The target is a DUF4019 domain-containing protein from Vibrio, possibly just one domain of it: MLNEQTATRLDVQQNDSLQWLKIVDLQHYQQSWEKASDYFQSQISQSDWVDAVSAVRSSIGELVSRDITMSKPVTPLSDAPEGEYNQCQYKSTFSQGEFIETVTLLKENGDWKVVGYFVK

The starting binder is a 125-residue nanobody: QVQLQESGGGLVQAGGSLRLSCAASGRSVSAYTMGWFRQAPGKEREFVAAISIGGVSTKYVDSVKGRFTISRDNSKNTVYLEMNSLKPEDTAVYYCGAWFAFGLIFVDWNDPNYWGQGTQVTVSS

Backbone model:
Amino acid sequence: MLNEQTATRLDVQQNDSLQWLKIVDLQHYQQSWEKASDYFQSQISQSDWVDAVSAVRSSIGELVSRDITMSKPVTPLSDAPEGEYNQCQYKSTFSQGEFIETVTLLKENGDWKVVGYFVK
Amino acid sequence: QVQLQESGGGLVQAGGSLRLSCAASGRSVSAYTMGWFRQAPGKEREFVAAISIGGVSTKYVDSVKGRFTISRDNSKNTVYLEMNSLKPEDTAVYYCGAWFAFGLIFVDWNDPNYWGQGTQVTVSS
């Protein structure tokens, strides 16, 4: 049963996902790597990430709007680190089209950190 | 946008090997998770393999594990599928695919953003 405090507060996982996306939206790609999980950082160098994400963002253009469509706990596939995962999905309009953005978070040392980003 | 073109298909005897190539143009493959799919006559297209943007992680369908190897060479803007110990059941049109995706944890492997045109692989006994 929800109470008024719960109903008026943002989901922490949603907030962490959106804060990370704002860094990407501002084209602060080095910072988006720095703020991502240790696992994320172990899978790609900062320079490779900056190159990859800047290429994706230049191809889809500037953000116009973003609406969350899902936020739920998920079970990782095999080969993923053990831990608690959450996945947030957005219906997002960029200047070059409409896309679905998916941000996957892992709880690392008590904090939710990005481990995946998909644009479809 | 990226355009993908597969090559290297052909007729091979069972037990043989082939190497497929997927050449990209328009954009660098370094920005994409890349993968391979196949479609046999009368069957649905199925996922075969994928490789992450950084190249650290790969995923394979169980039926090809140990026999197929996906790799990427970003300097040549190309993705490869090395196919060994080929069986008649590997006969299919093979397609290259690309995703705007990082992290292999929760990707829909059946719906890449871009597809190639396909290359035929035929394995005869």

Residues are numbered sequentially along each chain, not by an antibody scheme. The site combines the target's helices, including F40, I44, W49 and V56, with its strands, notably V115 to K120, and a loop around P76. The binder's CDR3 loop makes most of the contacts, pairing its backbone with the target's Y117 and V119, while CDR1 and CDR2 meet the helices. All structures and binding changes here are computer predictions, not lab measurements.

Each mutant is built on the current lead, initially the starting nanobody, and compared with it. Swaps always name binder residues.

The first mutant combines F100L and N113L. F100 lies against the target's V56 and V119, and both old residues hydrogen-bond to the backbone of V119. The pair is expected to reduce affinity. Both leucines reach the target's V56, but neither bond survives, which probably loosens CDR3 from the strand.

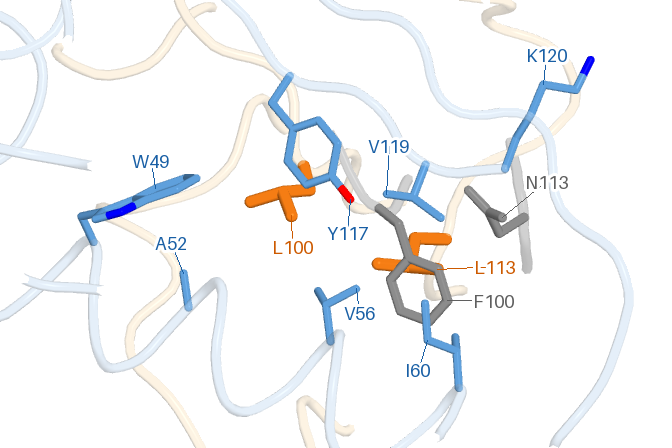
F100L and N113L near the target's V56, Y117 and V119, with old side chains gray, new ones orange and target residues blue. Only one of the repeated predictions is pictured each time, with dashes for its possible hydrogen bonds; the text counts only contacts that most of the models share.

Next come I105G and V107I in CDR3. I105 rests against the target's Y39, P76 and A80, while V107 has no consistent partner. This mutant is expected to enhance affinity and becomes the current lead. G105 makes a backbone hydrogen bond to the target's Q87, I107 stays free, and the binder's F106 leaves target residues 74 to 76. Glycine's flexibility may let the loop settle better, though neither swap is tested alone.

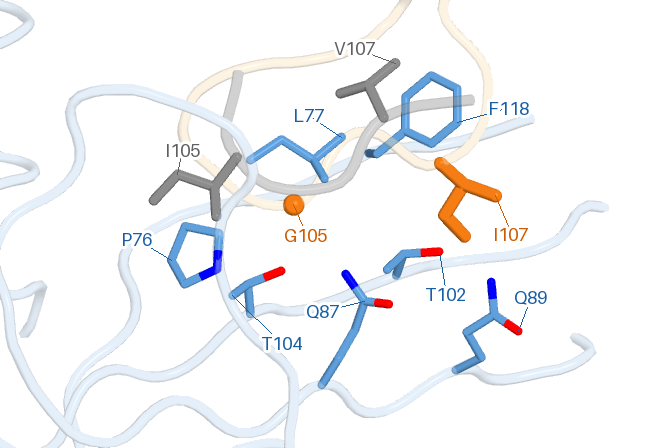
I105G and V107I near the target's P76, L77 and Q87.

F102L and G103E alter the middle of CDR3. F102 sits among the target's F40, Q43, I44 and W49, and G103 grazes V115 and G116. A large reduction in affinity is expected, so the current lead stays. L102 keeps the backbone bond to Y117 and most neighbors, and E103 meets G116. Leucine may fill the aromatic pocket poorly, and glutamate brings a charge with no evident partner.

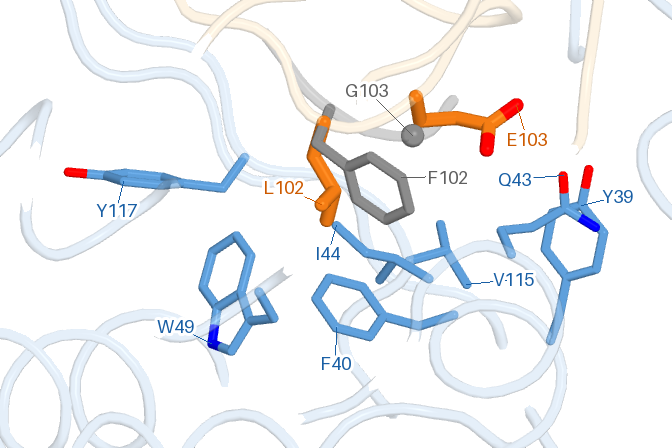
F102L and G103E near the target's F40, W49 and V115.

I107L is paired with N113Y. I107 makes no lasting contact, whereas N113 bonds to the backbone of the target's V119. Together they are expected to reduce affinity. L107 reaches the target's L77 and Y113 lies against K120, but these contacts apparently fail to repay the lost hydrogen bond.

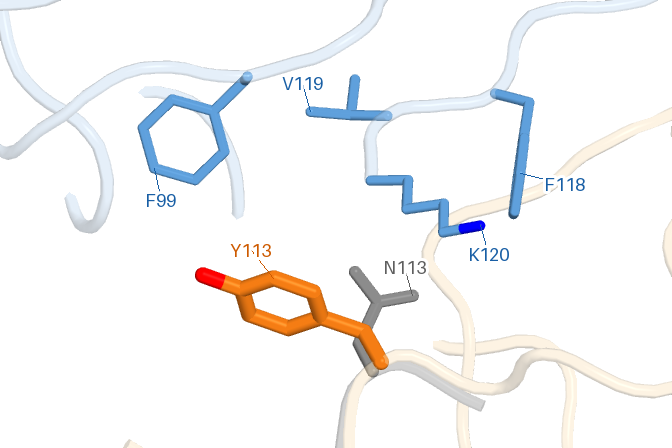
N113Y near the target's V119 and K120.

R27L in CDR1 accompanies A101I in CDR3. In the current lead, R27 touches the target's A55 and A101 touches F118. Again the expected effect is reduced affinity. L27 falls away from the target, and I101 finds only the same F118. Either the lost CDR1 contact or crowding at 101 could be responsible.

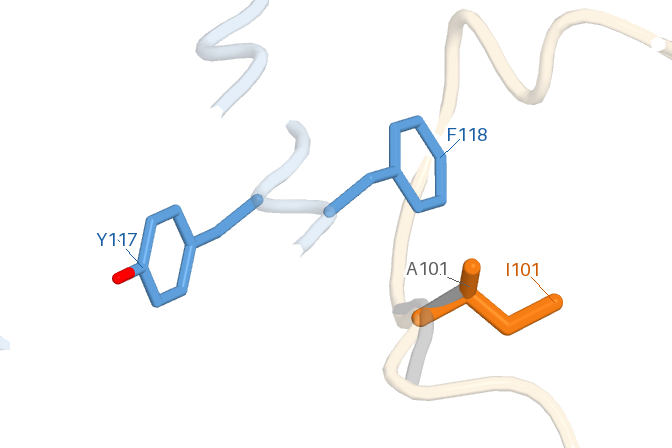
A101I beside the target's Y117 and F118.

F100Y adds a hydroxyl to the ring lying against the target's V56 and V119, while G103L adds a side chain where glycine skims V115 and G116. The combination is expected to reduce affinity. Y100 gains a hydrogen bond to the target's S59, and L103 contacts F40, Q43 and V115. Meanwhile the binder's F102 loses F40, Q43 and I44 and moves toward A52, so leucine may be competing for its space.

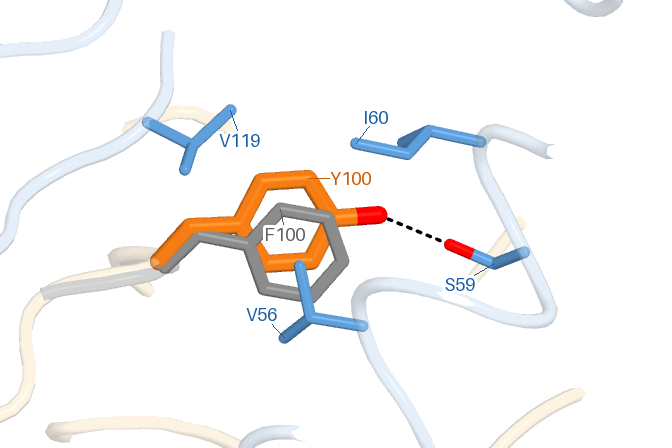
F100Y near the target's V56, S59 and V119.

F100L returns with A101K, changing the residues that contact the target's V56 and V119, and F118, respectively. This is expected to reduce affinity sharply. L100 keeps the backbone bond to V119 but no longer nestles against it, and K101 still meets F118. The earlier F100L mutant suffers less, hinting that a long, charged side chain is awkward at 101.

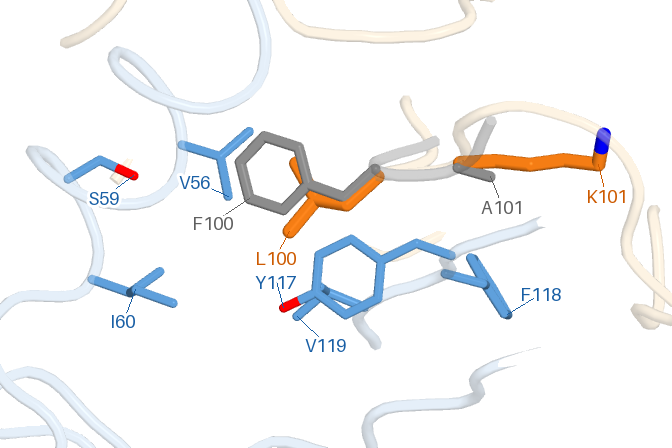
F100L and A101K near the target's V56, F118 and V119.

F102K and L104I follow. F102 occupies the pocket lined by the target's F40 and W49. L104 touches the target's Y39, A80, Y85 and V115, and its backbone bonds to T104 and V115. The pair is expected to reduce affinity greatly. The model cannot place this binder reliably, so no new contacts can be read, but burying lysine in a nonpolar pocket would plausibly be costly.

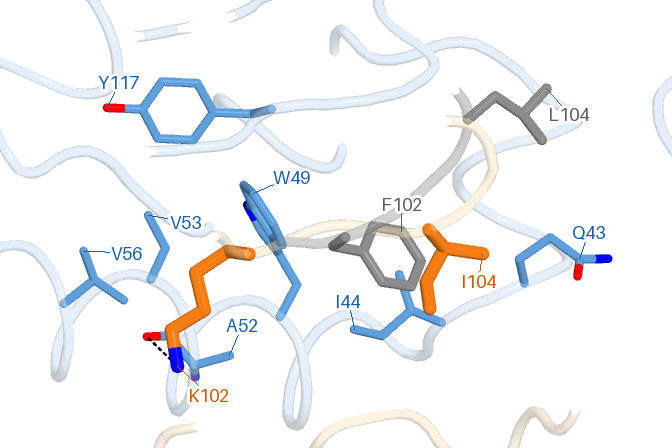
F102K and L104I, with the target's I44, W49 and Y117.

A101I and N113Y now appear together, replacing the alanine against the target's F118 and the asparagine bonded to V119. Here too, a steep reduction in affinity is expected. The binding arrangement is too uncertain to interpret. Each swap has already appeared in a milder loss, so two disturbances along the same target strand may compound.

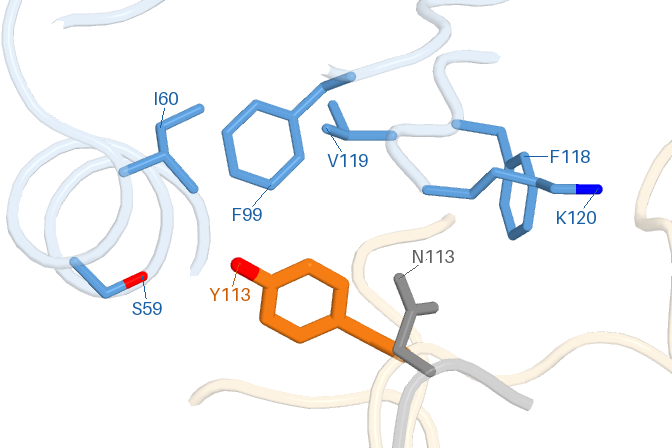
N113Y, with the target's F118, V119 and K120.

D111Q and N113I change the end of CDR3, where D111 forms a salt bridge with the target's K120 and N113 bonds to V119. They are expected to reduce affinity. Q111 still hydrogen-bonds to K120, and the binder's D108 takes over the salt bridge, but I113 only brushes V119. With the charge pairing replaced, the missing bond at 113 is a reasonable suspect.

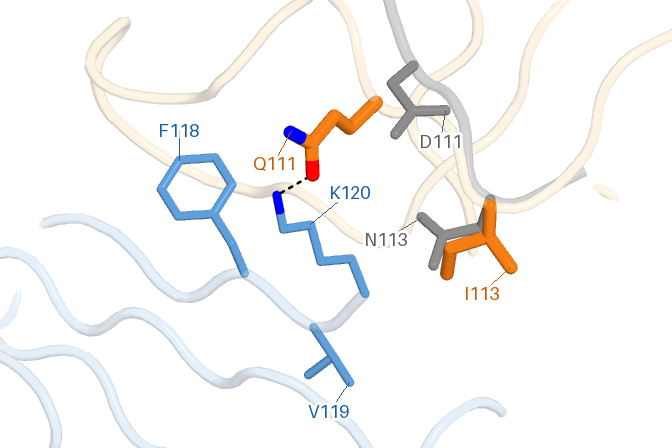
D111Q and N113I near the target's V119 and K120.

The binder's W99 and A101 both lean on the target's F118, and the next mutant carries W99F and A101E. Its expected affinity is much reduced. The smaller ring at 99 loses contact, while E101 stays against F118. Both charges tried at 101 accompany large losses, suggesting that this aromatic surface prefers a nonpolar neighbor.

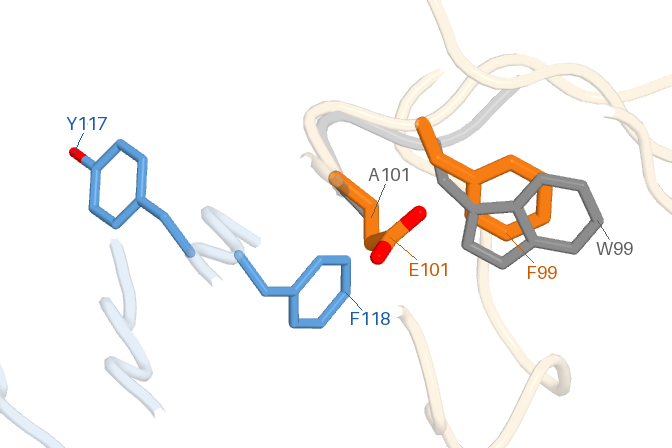
W99F and A101E beside the target's Y117 and F118.

R27N shortens the residue touching the target's A55, and G103S enlarges the glycine near V115 and G116. The two are expected to reduce affinity. N27 loses contact, while S103 bonds to the backbone of V115 and the binder's F102 leaves the target's Q43 and I44. Position 27 may need more reach, or even serine may restrict the loop at 103.

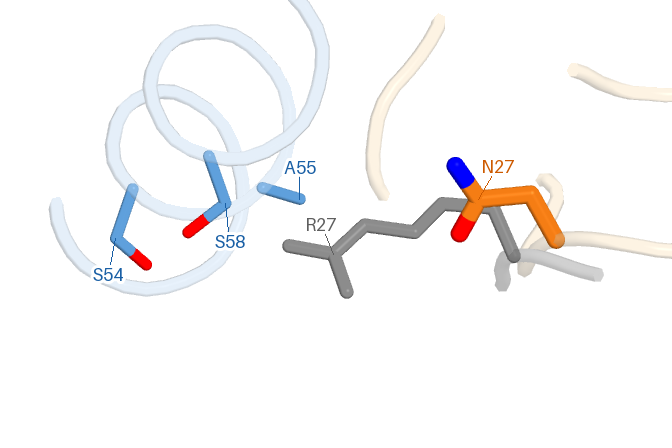
R27N near the target's S54, A55 and S58.

L104W and N113S replace the leucine tucked against the target's Y39, A80, Y85 and V115, and the asparagine bonded to V119. Reduced affinity is the expected result. W104 merely skims the target's S78 and D79, without leucine's backbone bonds, and S113 hardly reaches V119. Tryptophan is probably too large for the space, and serine too short for the bond.

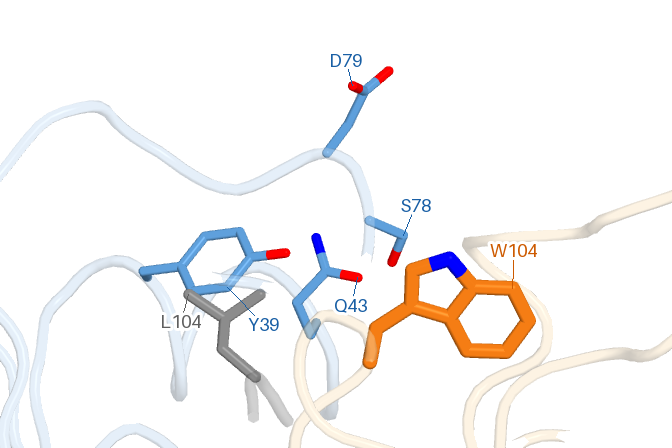
L104W near the target's Y39, S78 and D79, with the old binder laid onto the new pose.

I53P in CDR2 comes with G105I, which restores the starting residue. I53 contacts the target's I44 and A52, and the backbone of G105 bonds to Q87. This mutant is expected to reduce affinity. The binder shifts, P53 keeps just a faint contact with A52, and I105 regains Y39 and A80 but not the Q87 bond. That fits a preference for glycine at 105, though proline could also be at fault.

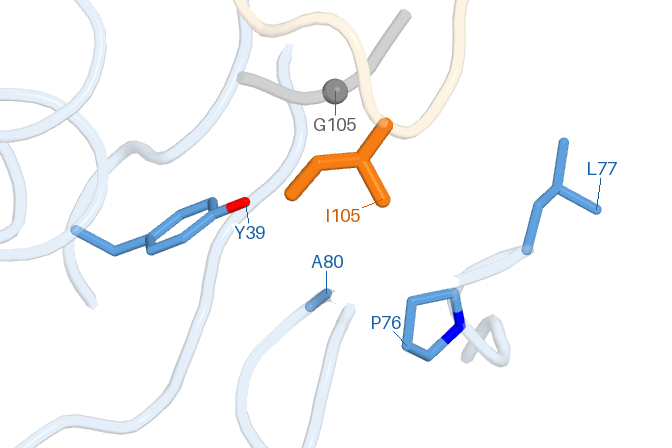
G105I near the target's Y39, P76 and A80, with the old binder laid onto the new pose.

F102T is combined with L104I, again changing the ring in the target's F40 and W49 pocket and the leucine beside Y39 and Y85. The pair is expected to reduce affinity. T102 retains F40, W49 and the backbone bond to Y117, while I104 disengages. The much poorer F102K mutant differs only at 102, so the pocket appears to tolerate a small neutral residue better than lysine.

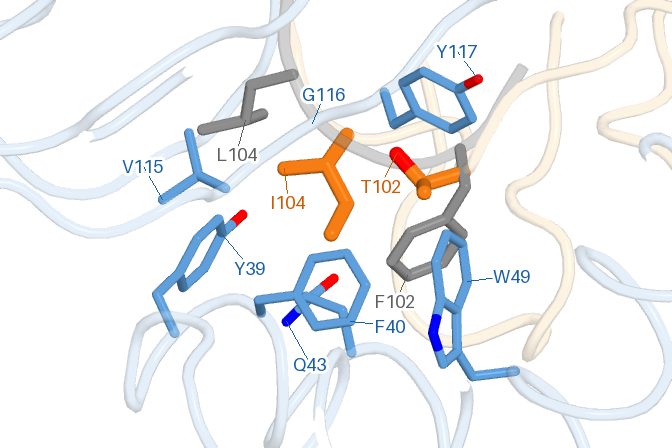
F102T and L104I near the target's Y39, F40 and W49.

I53V trims the residue touching the target's I44 and A52, and F100R replaces the ring against its V56 and V119. These swaps are expected to enhance affinity, making this the current lead. The binder's V53 keeps I44. R100 preserves the old contacts, reaches the target's F99 and adds another hydrogen bond to the backbone of V119. Arginine's hydrocarbon stem can stand in for a ring while its tip donates hydrogen bonds, a plausible explanation, although I53V may contribute.

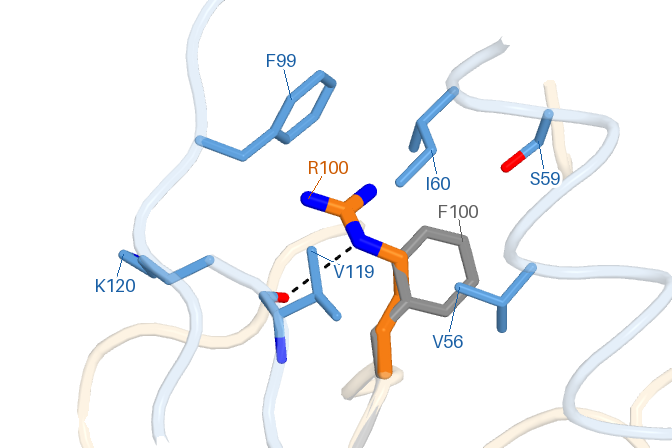
F100R near the target's V56, F99 and V119.

D108S and W109L change CDR3 residues that have no regular contact with the target. The mutant is expected to enhance affinity and takes over as the current lead. S108 only grazes the target's F118, and L109 stays clear. However, the binder's F106 gains the target's Y39 and I107 gains F118, so the benefit may come indirectly from the loop's shape.

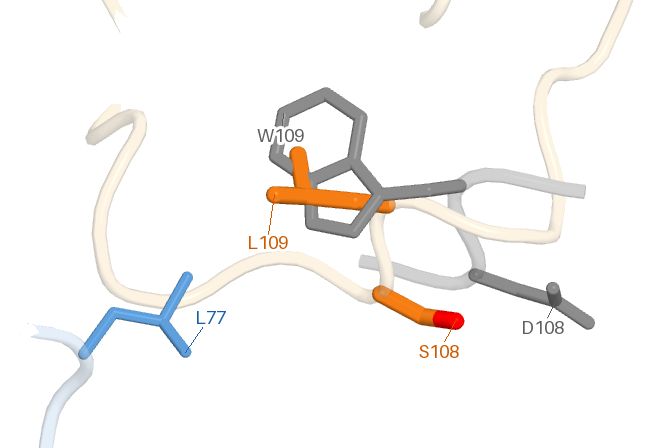
D108S and W109L, with the target's L77.

R27Y is paired with G103H. R27 now hydrogen-bonds to the target's S59, and G103 still lies lightly against V115 and G116. The swaps are expected to reduce affinity substantially. Y27 bonds to the backbone of the target's A55 and V56, and H103 meets Q43, but the binder's F102 loses F40 and F106 loses Y39. Bulk at 103 may again be displacing its neighbors.

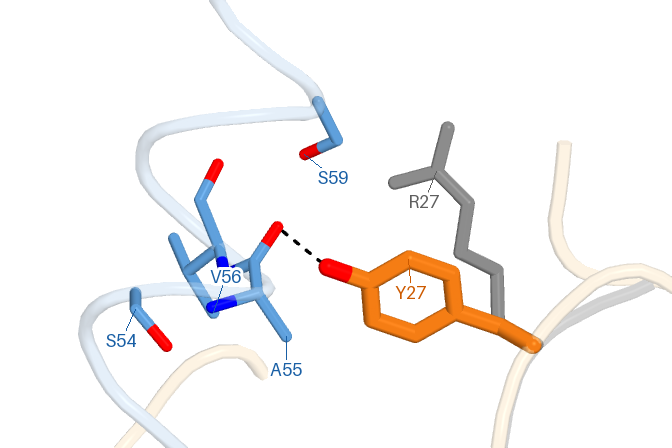
R27Y near the target's A55, V56 and S59.

The best design carries I53V, F100R, I105G, V107I, D108S and W109L. It has a confidently modelled interface and is expected to enhance affinity greatly over the start.

Its sequence is: QVQLQESGGGLVQAGGSLRLSCAASGRSVSAYTMGWFRQAPGKEREFVAAISVGGVSTKYVDSVKGRFTISRDNSKNTVYLEMNSLKPEDTAVYYCGAWRAFGLGFISLNDPNYWGQGTQVTVSS

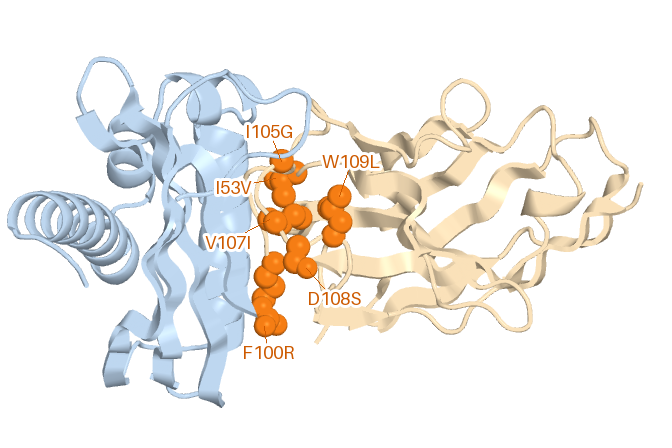
The final complex, with the target pale blue, the binder pale orange and side chains that differ from the start as orange spheres.

The predictions favor a CDR3 that follows the target's Y117 to K120 strand, with backbone bonds from binder positions 100 and 102. They favor arginine at 100 and asparagine at 113 for bonding to V119, phenylalanine at 102 in the F40 and W49 pocket, and aspartate at 111 opposite K120. The target's F118 suits nonpolar neighbors: W99, a small A101 and I107. Glycines at 103 and 105, flanking a retained L104, seem to leave room for F106 to settle against the target's Y39 and Y85, helped perhaps by smaller residues at 108 and 109. Outside CDR3, R27 and an aliphatic residue at 53 hold the helices.

Because swaps come in pairs, most single-position preferences remain inferences. With that caution, the predictions argue against charge at 101 or 102, any side chain at 103, bulk at 104, and trading the hydrogen bonds to V119 for extra nonpolar contact.